Stepwise changes to a minibinder against ribosomal silencing factor RsfS

Target, RsfS from Verrucomicrobiota: MSTKTKAELKGEELLAICCKTLDDAKAENIVALDVRGVSSITNYLVLASALAEPHLRALRRDLDKALKDHKVKILGVDEGDFSGWAVVDAFDVMIHLFSPETRDTYKLEALWKDGVSVDVEKLLGA

Starting binder: SIMEAVFKYMEENYAEYETAEELLEEFAEVYGVDIEAIKKRKQLLKKIEVYFEGLKRPLKAAQ

Computed backbone of the complex, before any changes:
Amino acid sequence: MSTKTKAELKGEELLAICCKTLDDAKAENIVALDVRGVSSITNYLVLASALAEPHLRALRRDLDKALKDHKVKILGVDEGDFSGWAVVDAFDVMIHLFSPETRDTYKLEALWKDGVSVDVEKLLGA
Amino acid sequence: SIMEAVFKYMEENYAEYETAEELLEEFAEVYGVDIEAIKKRKQLLKKIEVYFEGLKRPLKAAQ
Repeated sequence: MSTKTKAELKGEELLAICCKTLDDAKAENIVALDVRGVSSITNYLVLASALAEPHLRALRRDLDKALKDHKVKILGVDEGDFSGWAVVDAFDVMIHLFSPETRDTYKLEALWKDGVSVDVEKLLGA
Repeated sequence: SIMEAVFKYMEENYAEYETAEELLEEFAEVYGVDIEAIKKRKQLLKKIEVYFEGLKRPLKAAQ
């Protein structure tokens, strides 16, 4: 028996996995916010733009697969209702995928600007 | 759409409610919508929850 399997990914390690998955899949304008201490529903918010609805679905599928491959639990998600905004809730990290029009409509990151910006390029480069 | 209606209601009324669930219950009553049909849409519920908390945070911080 090799070394014991590590417990669930959390925190910045999970955040890096999510952002890397999105970047590899060509998501645009990836923003990560550390919301510990200001949110009761998650510790990190990730926002990213898809180019179109099919791309949004692909990003969602890529995230689902990456999280499953790392044995990260996600909240069960209903299929097919992605009117330009999809949520992937991995509890410690909540990912919001938008079409550009929907991102401009809801301006979610402006509502959460009190969160601490995380340097996504540093996460991806580390 | 139901999402557009609930988000408009939320933007106009968030200060009157302690929780997104309270807001959603009143929205459903006022608009004659089956709240159980809304509760089955887990994506929508998550969007409502994060948006409501975002709206409420400045209000709580001002207290």

All structures and binding changes described here come from computational prediction, not from laboratory measurement.

Step 1. The K47→V variant is predicted to bind the target worse than the starting binder. K47, in the binder's fourth helix, lies against target W85 and V87 and hydrogen bonds to the W85 backbone. Valine keeps only the W85 contact, and binder M3 shifts from target W85 and Y106 to F82. A β-branched side chain may suit this helical position poorly. The starting binder remains the parent sequence.

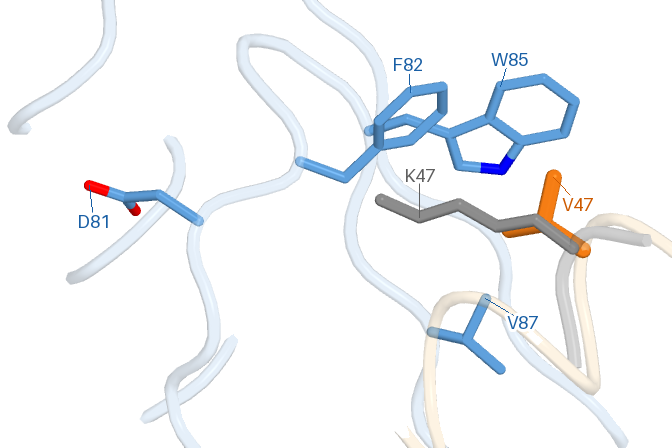
K47→V beside target W85 and V87, with the old side chain gray, the new one orange and target residues blue. The close-ups each come from a single predicted structure, whose polar contacts are dashed; the discussion ignores those that don't recur across predictions.

Step 2. With Y51→N/E53→K, the binder is predicted to be far weaker and is not kept. In the parent sequence, both residues lie in helix 4: Y51 rests on target Y106 and L111, and E53 hydrogen bonds to S39 and S40 in a target loop. The variant cannot be placed reliably on the target. Losing an aromatic ring and reversing a charge could each be responsible.

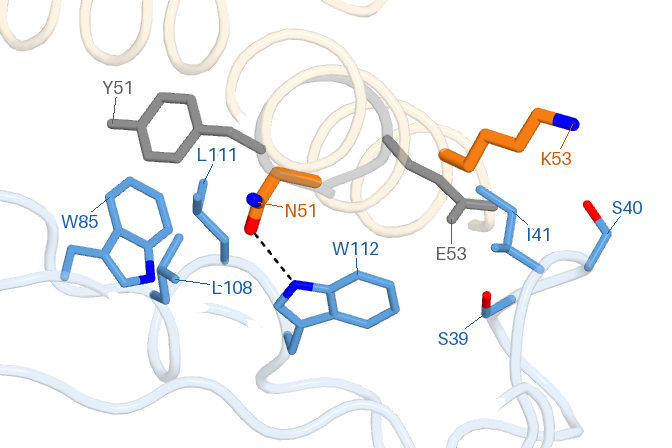
Y51→N/E53→K near target S39, S40, L111 and W112.

Step 3. K47→M/E53→I greatly impairs predicted binding and is dropped. Again, no trustworthy bound structure emerges. Neither new side chain can make its predecessor's hydrogen bonds, from binder position 47 to target W85 or from position 53 to the target serines. Replacement of E53 is common to this step and the previous one, which suggests, without proving, that the glutamate matters.

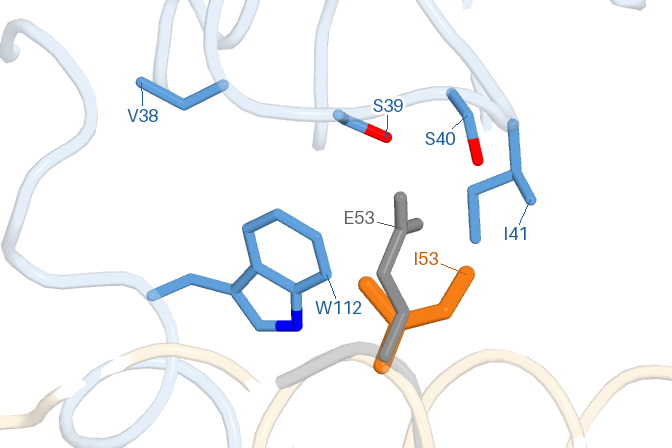
E53→I near target S39, S40 and W112, with the variant laid onto the earlier design's pose.

Step 4. F7→M/K47→A leaves predicted binding essentially unaffected, and the parent sequence stands. In helix 1, methionine covers target W85 and Y106 as F7 does. A47 still touches W85 but gives up V87 and the backbone hydrogen bond, while binder Y51 gains contact with W85. That hydrogen bond thus appears dispensable here, so its loss is probably not the whole explanation for step 1.

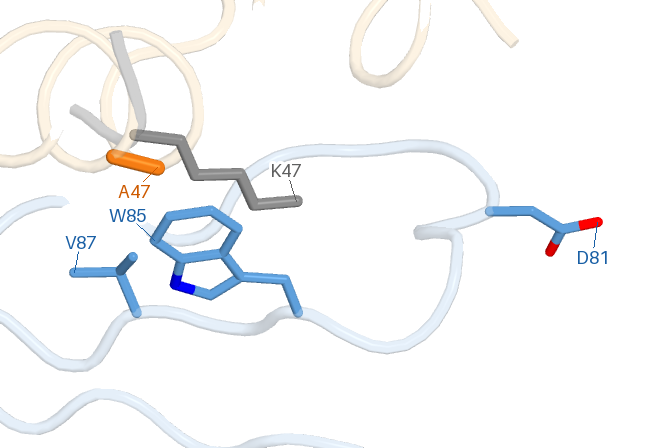
K47→A beside target D81, W85 and V87.

Step 5. Owing to K47→V/R57→Y, the modelled complex weakens greatly, and the pair is discarded. Binder R57, in helix 4, contacts target V38 and W112, hydrogen bonds to the L111 backbone and forms a salt bridge with D114. Tyrosine retains only V38. Since K47→V is unfavorable alone, the tyrosine cannot take all the blame, although its sparse contacts may add to the loss.

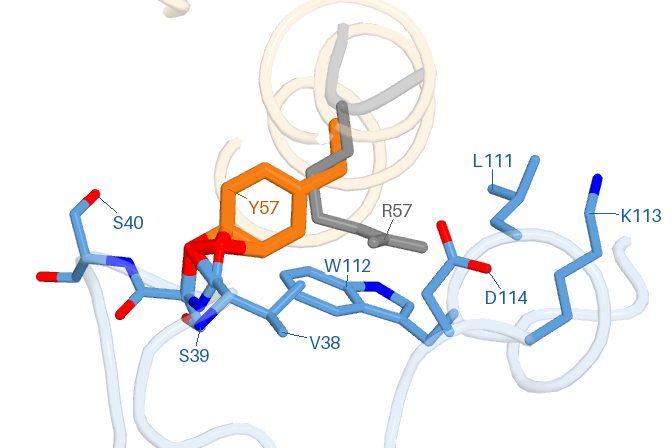
R57→Y near target V38, W112 and D114.

Step 6. For the Q43→H/R57→F variant, predicted affinity stays about level with the parent sequence, which is retained. Q43, in helix 4, contacts target D78 and V87. Histidine spreads across target L75, G76, V77 and V87 and adds a hydrogen bond to the G76 backbone. F57 loses the salt bridge but lies against target V38, W112, K113 and V116. The changes may each be neutral or may offset one another.

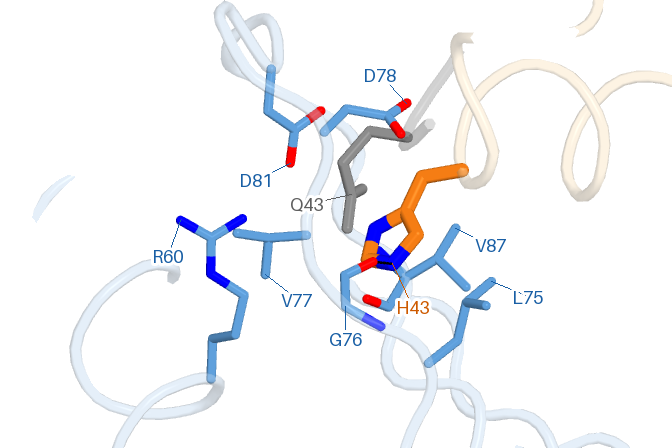
Q43→H beside target L75, G76, V77, D78 and V87.

Step 7. The K46→Q/K60→R variant is predicted to bind about as well as the parent sequence and is not adopted. K46, in helix 4, touches target L75 and pairs with D89. Glutamine gives up that salt bridge, keeps L75 and adds target V87, which suggests that the charge pair contributes little. Binder position 60 makes no lasting target contact with either side chain.

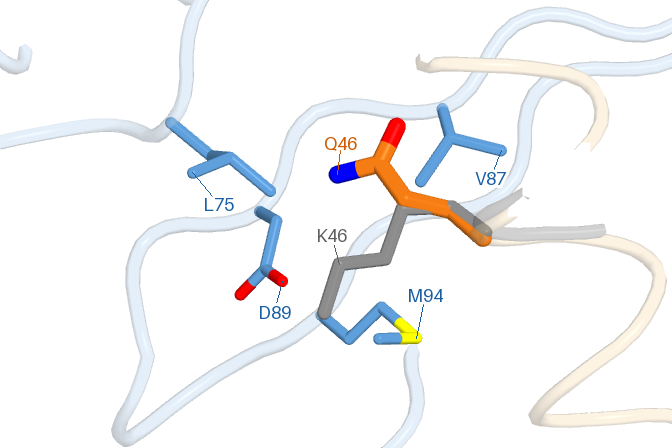
K46→Q near target L75, V87 and D89.

Step 8. With F7→E/E49→W, the binder is predicted to be weaker and is not kept. E7 retains target Y106 but loses W85, and it brings a charge to an aromatic surface. Binder E49, in helix 4, rests on target I41, whereas the much larger tryptophan only grazes it. Either change could account for the decline.

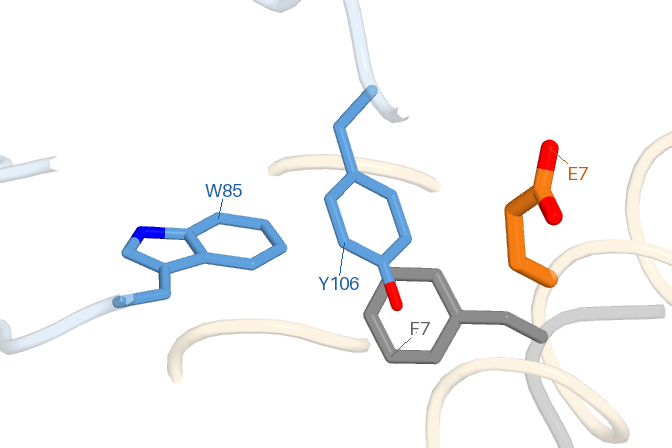
F7→E beside target W85 and Y106.

Step 9. K46→T makes no appreciable difference to predicted binding, so the parent sequence stands. Threonine exchanges target L75 and the D89 salt bridge for contact with M94, and binder V50 loses touch with target H96. This single change supports the inference that position 46 needs no positive charge.

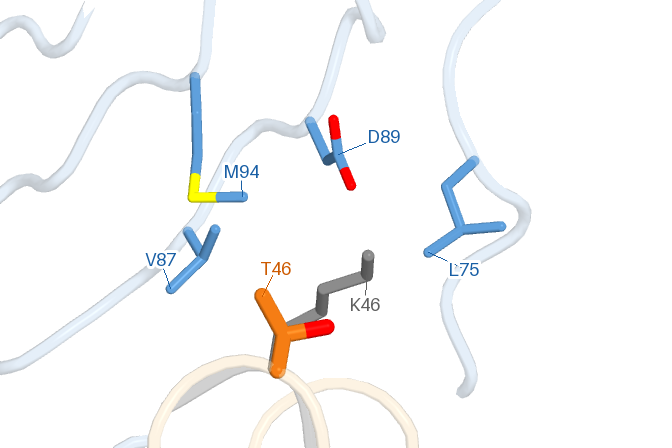
K46→T near target L75, D89 and M94.

Step 10. Y51→F/E53→M gives poorer predicted binding and is dropped. F51 preserves the tyrosine's contacts with target Y106 and L111. M53 keeps only target W112, losing I41 and all hydrogen bonds to S39 and S40. The contacts point to position 53 as the likelier cause, although a role for the tyrosine hydroxyl is not excluded.

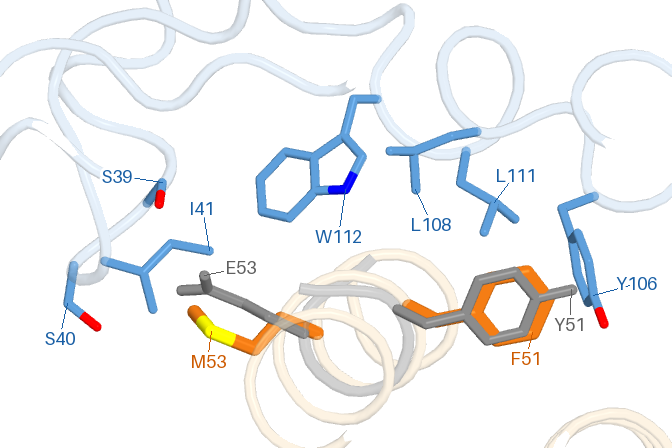
Y51→F/E53→M near target S39, S40, Y106, L111 and W112.

Step 11. After F7→V, the modelled complex holds about as before, and the parent sequence is unchanged. Valine touches target Y106 but no longer reaches W85. The same contact is lost in step 8, so the decline there more plausibly reflects the added charge or the tryptophan at binder position 49.

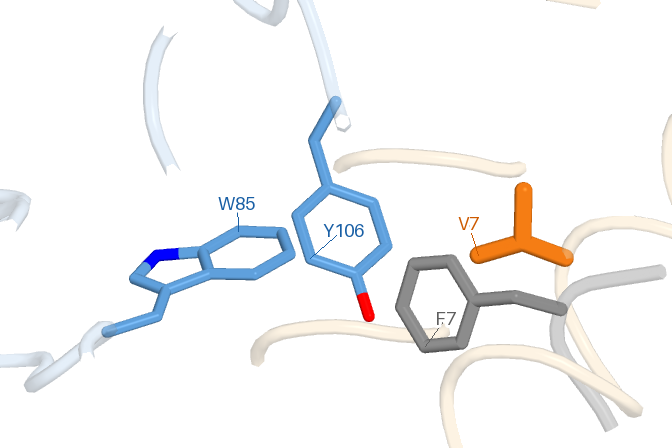
F7→V beside target W85 and Y106.

Step 12. For the K46→I/V50→N variant, predicted affinity falls, and the pair is discarded. Binder V50, in helix 4, sits in a largely hydrophobic pocket of target I41, M94, H96, L108 and W112. Asparagine hydrogen bonds to H96 but keeps only H96 and W112 as neighbors. I46 rests on target L75 and M94. Because position 46 tolerates other replacements, the polar group in the pocket is the more probable cause.

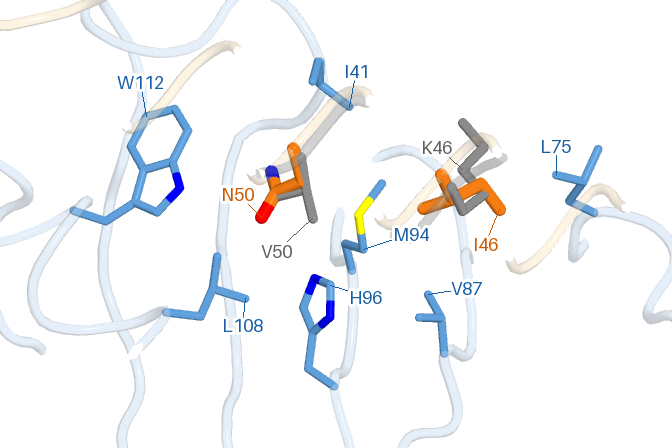
K46→I/V50→N among target I41, L75, M94, H96, L108 and W112.

Step 13. The Q43→H/P58→Q variant is predicted to bind the target better and becomes the parent sequence. H43 keeps the contacts with target D78 and V87, extends over L75, G76 and V77, and hydrogen bonds to the G76 backbone. P58 has no persistent target contact, whereas Q58 reaches target L111, and removing proline may also steady helix 4. Binder K42 and V50 gain target L75 and L45, respectively. Neither change is tested alone, and Q43→H brings no net gain with its partner in step 6, so the credit belongs to the pair.

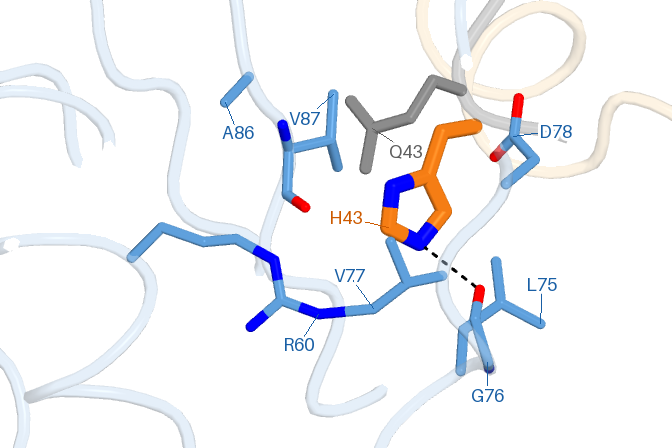
Q43→H beside target L75, G76, V77, D78 and V87.

Step 14. With G54→A/L55→W, the binder is predicted to be far weaker and is not kept. Both positions lie in helix 4. G54 only brushes target L111 and W112, while alanine presses against both, and W55 touches L111 as leucine does. Meanwhile, binder V50 loses target L45 and L108, and binder E49 loses I41. The added bulk may prevent the helix from seating fully.

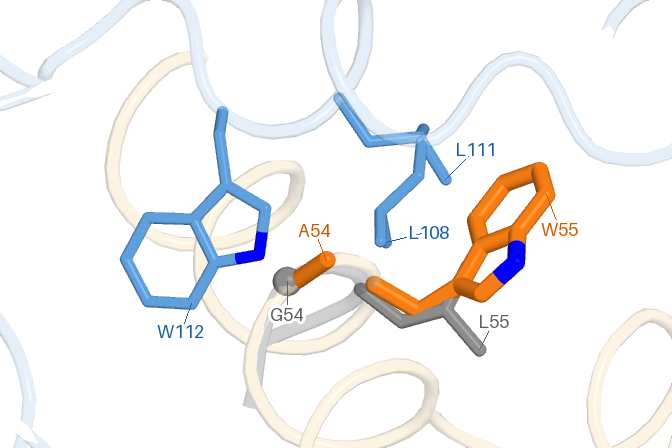
G54→A/L55→W against target L108, L111 and W112.

Step 15. R41→M helps predicted binding and is carried forward into the parent sequence. R41, in the loop before helix 4, forms a salt bridge with target D81. Methionine makes no stable target contact, and binder H43 also loses its hydrogen bond to the target V87 backbone. The contacts do not explain the gain, but the salt bridge is evidently not required.

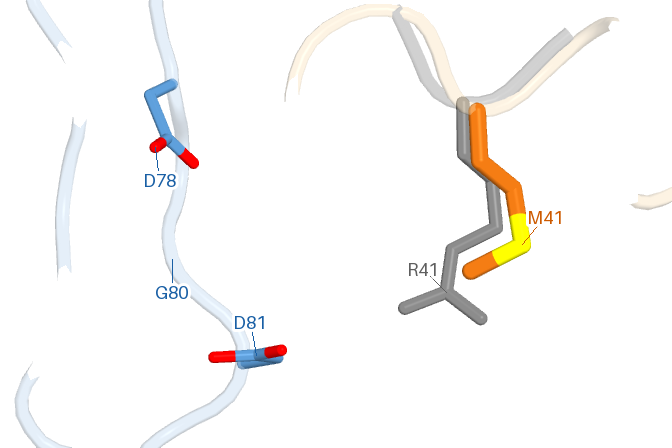
R41→M near target D78, G80 and D81.

Step 16. L55→N results in poorer predicted binding and is dropped. Asparagine still touches target L111, but a small polar amide is probably a worse partner for it than another leucine. New hydrogen bonds from binder K42, H43 and Q58 do not make up the difference.

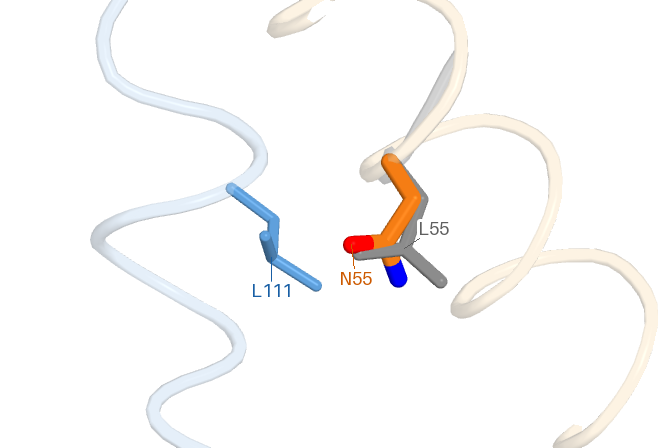
L55→N beside target L111.

Step 17. Owing to F7→M/Y51→W, the modelled complex weakens greatly, and the parent sequence stands. M7 keeps target W85 and Y106. W51 retains target L111 but trades Y106 for W85, and binder M3 also loses Y106. Since F7→M is tolerated in step 4, the larger ring at position 51 is the likelier cause, perhaps because it disturbs the packing around Y106.

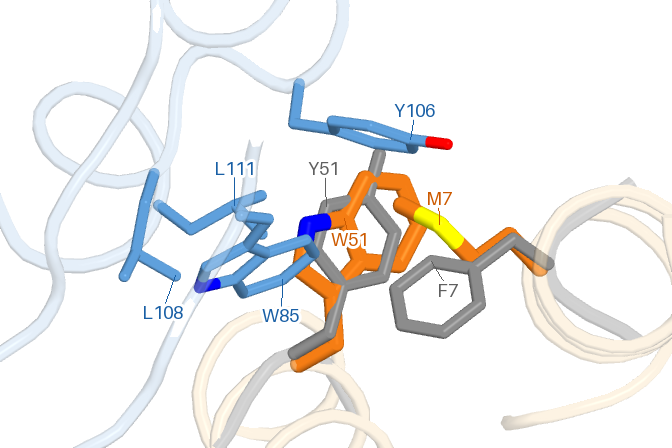
F7→M/Y51→W near target W85, Y106 and L111.

Step 18. For the E49→A/R57→I variant, predicted affinity rises, and it becomes the parent sequence. Binder position 49 only grazes target I41 before and after. I57 keeps target V38 and W112, both suitable partners for an aliphatic side chain, while giving up the D114 salt bridge and a hydrogen bond to the V38 backbone. Binder E53 gains packing against target S40, and Q58 a hydrogen bond to the target L111 backbone. The share of each change is unresolved.

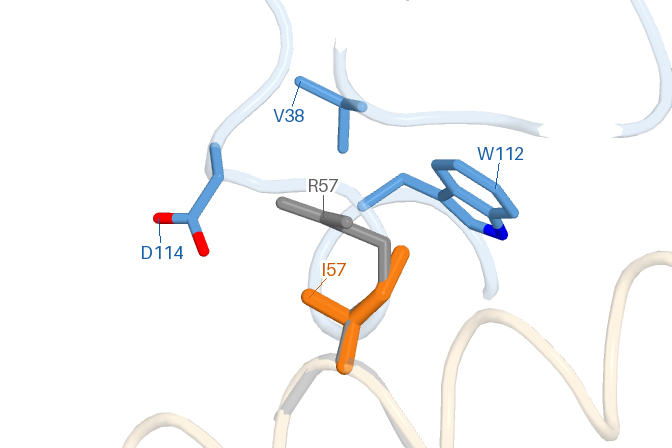
R57→I near target V38, W112 and D114.

Step 19. The E53→Q variant is predicted to bind worse and is not kept. Glutamine retains a hydrogen bond to target S39 but loses those to the S40 side chain and backbone. This nearly shape-preserving change suggests that the target loop prefers a carboxylate, which can accept hydrogen bonds at both oxygens.

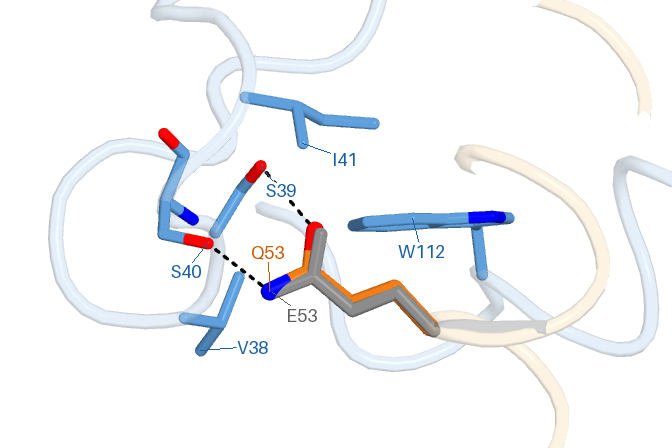
E53→Q beside target S39, S40, I41 and W112.

The best design carries R41→M/Q43→H/E49→A/R57→I/P58→Q. It is predicted to bind far better than the starting binder, with a confidently modelled interface.

Final binder: SIMEAVFKYMEENYAEYETAEELLEEFAEVYGVDIEAIKKMKHLLKKIAVYFEGLKIQLKAAQ

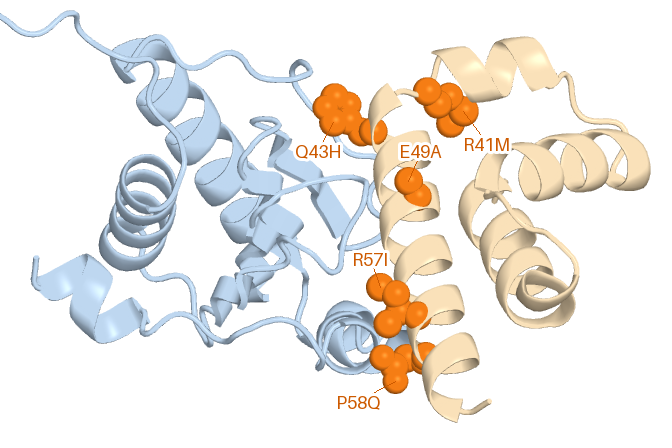
The whole final complex, with the target pale blue, the binder pale orange and side chains that differ from the start as orange spheres.

The predictions favor a binder whose fourth helix carries most of the interface. They favor a hydrophobic valine at position 50 in the pocket by target I41, H96, L108 and W112, and glutamate at 53 for target S39 and S40. Tyrosine at 51 and leucine at 55 cover target L111, with glycine at 54 leaving room for close approach. Histidine at 43 along target L75 to D78, paired with glutamine at 58, is favored, as is isoleucine at 57 against target V38 and W112, paired with alanine at 49.

Binder position 7 accepts several nonpolar side chains near target Y106, and the salt bridges from binder positions 41, 46 and 57 appear dispensable, with methionine preferred at 41. The predictions argue against replacing E53, placing valine at 47 or putting asparagine at 55. On the evidence of paired changes, they also disfavor a polar residue at 50 and added bulk at 51, 54 or 55.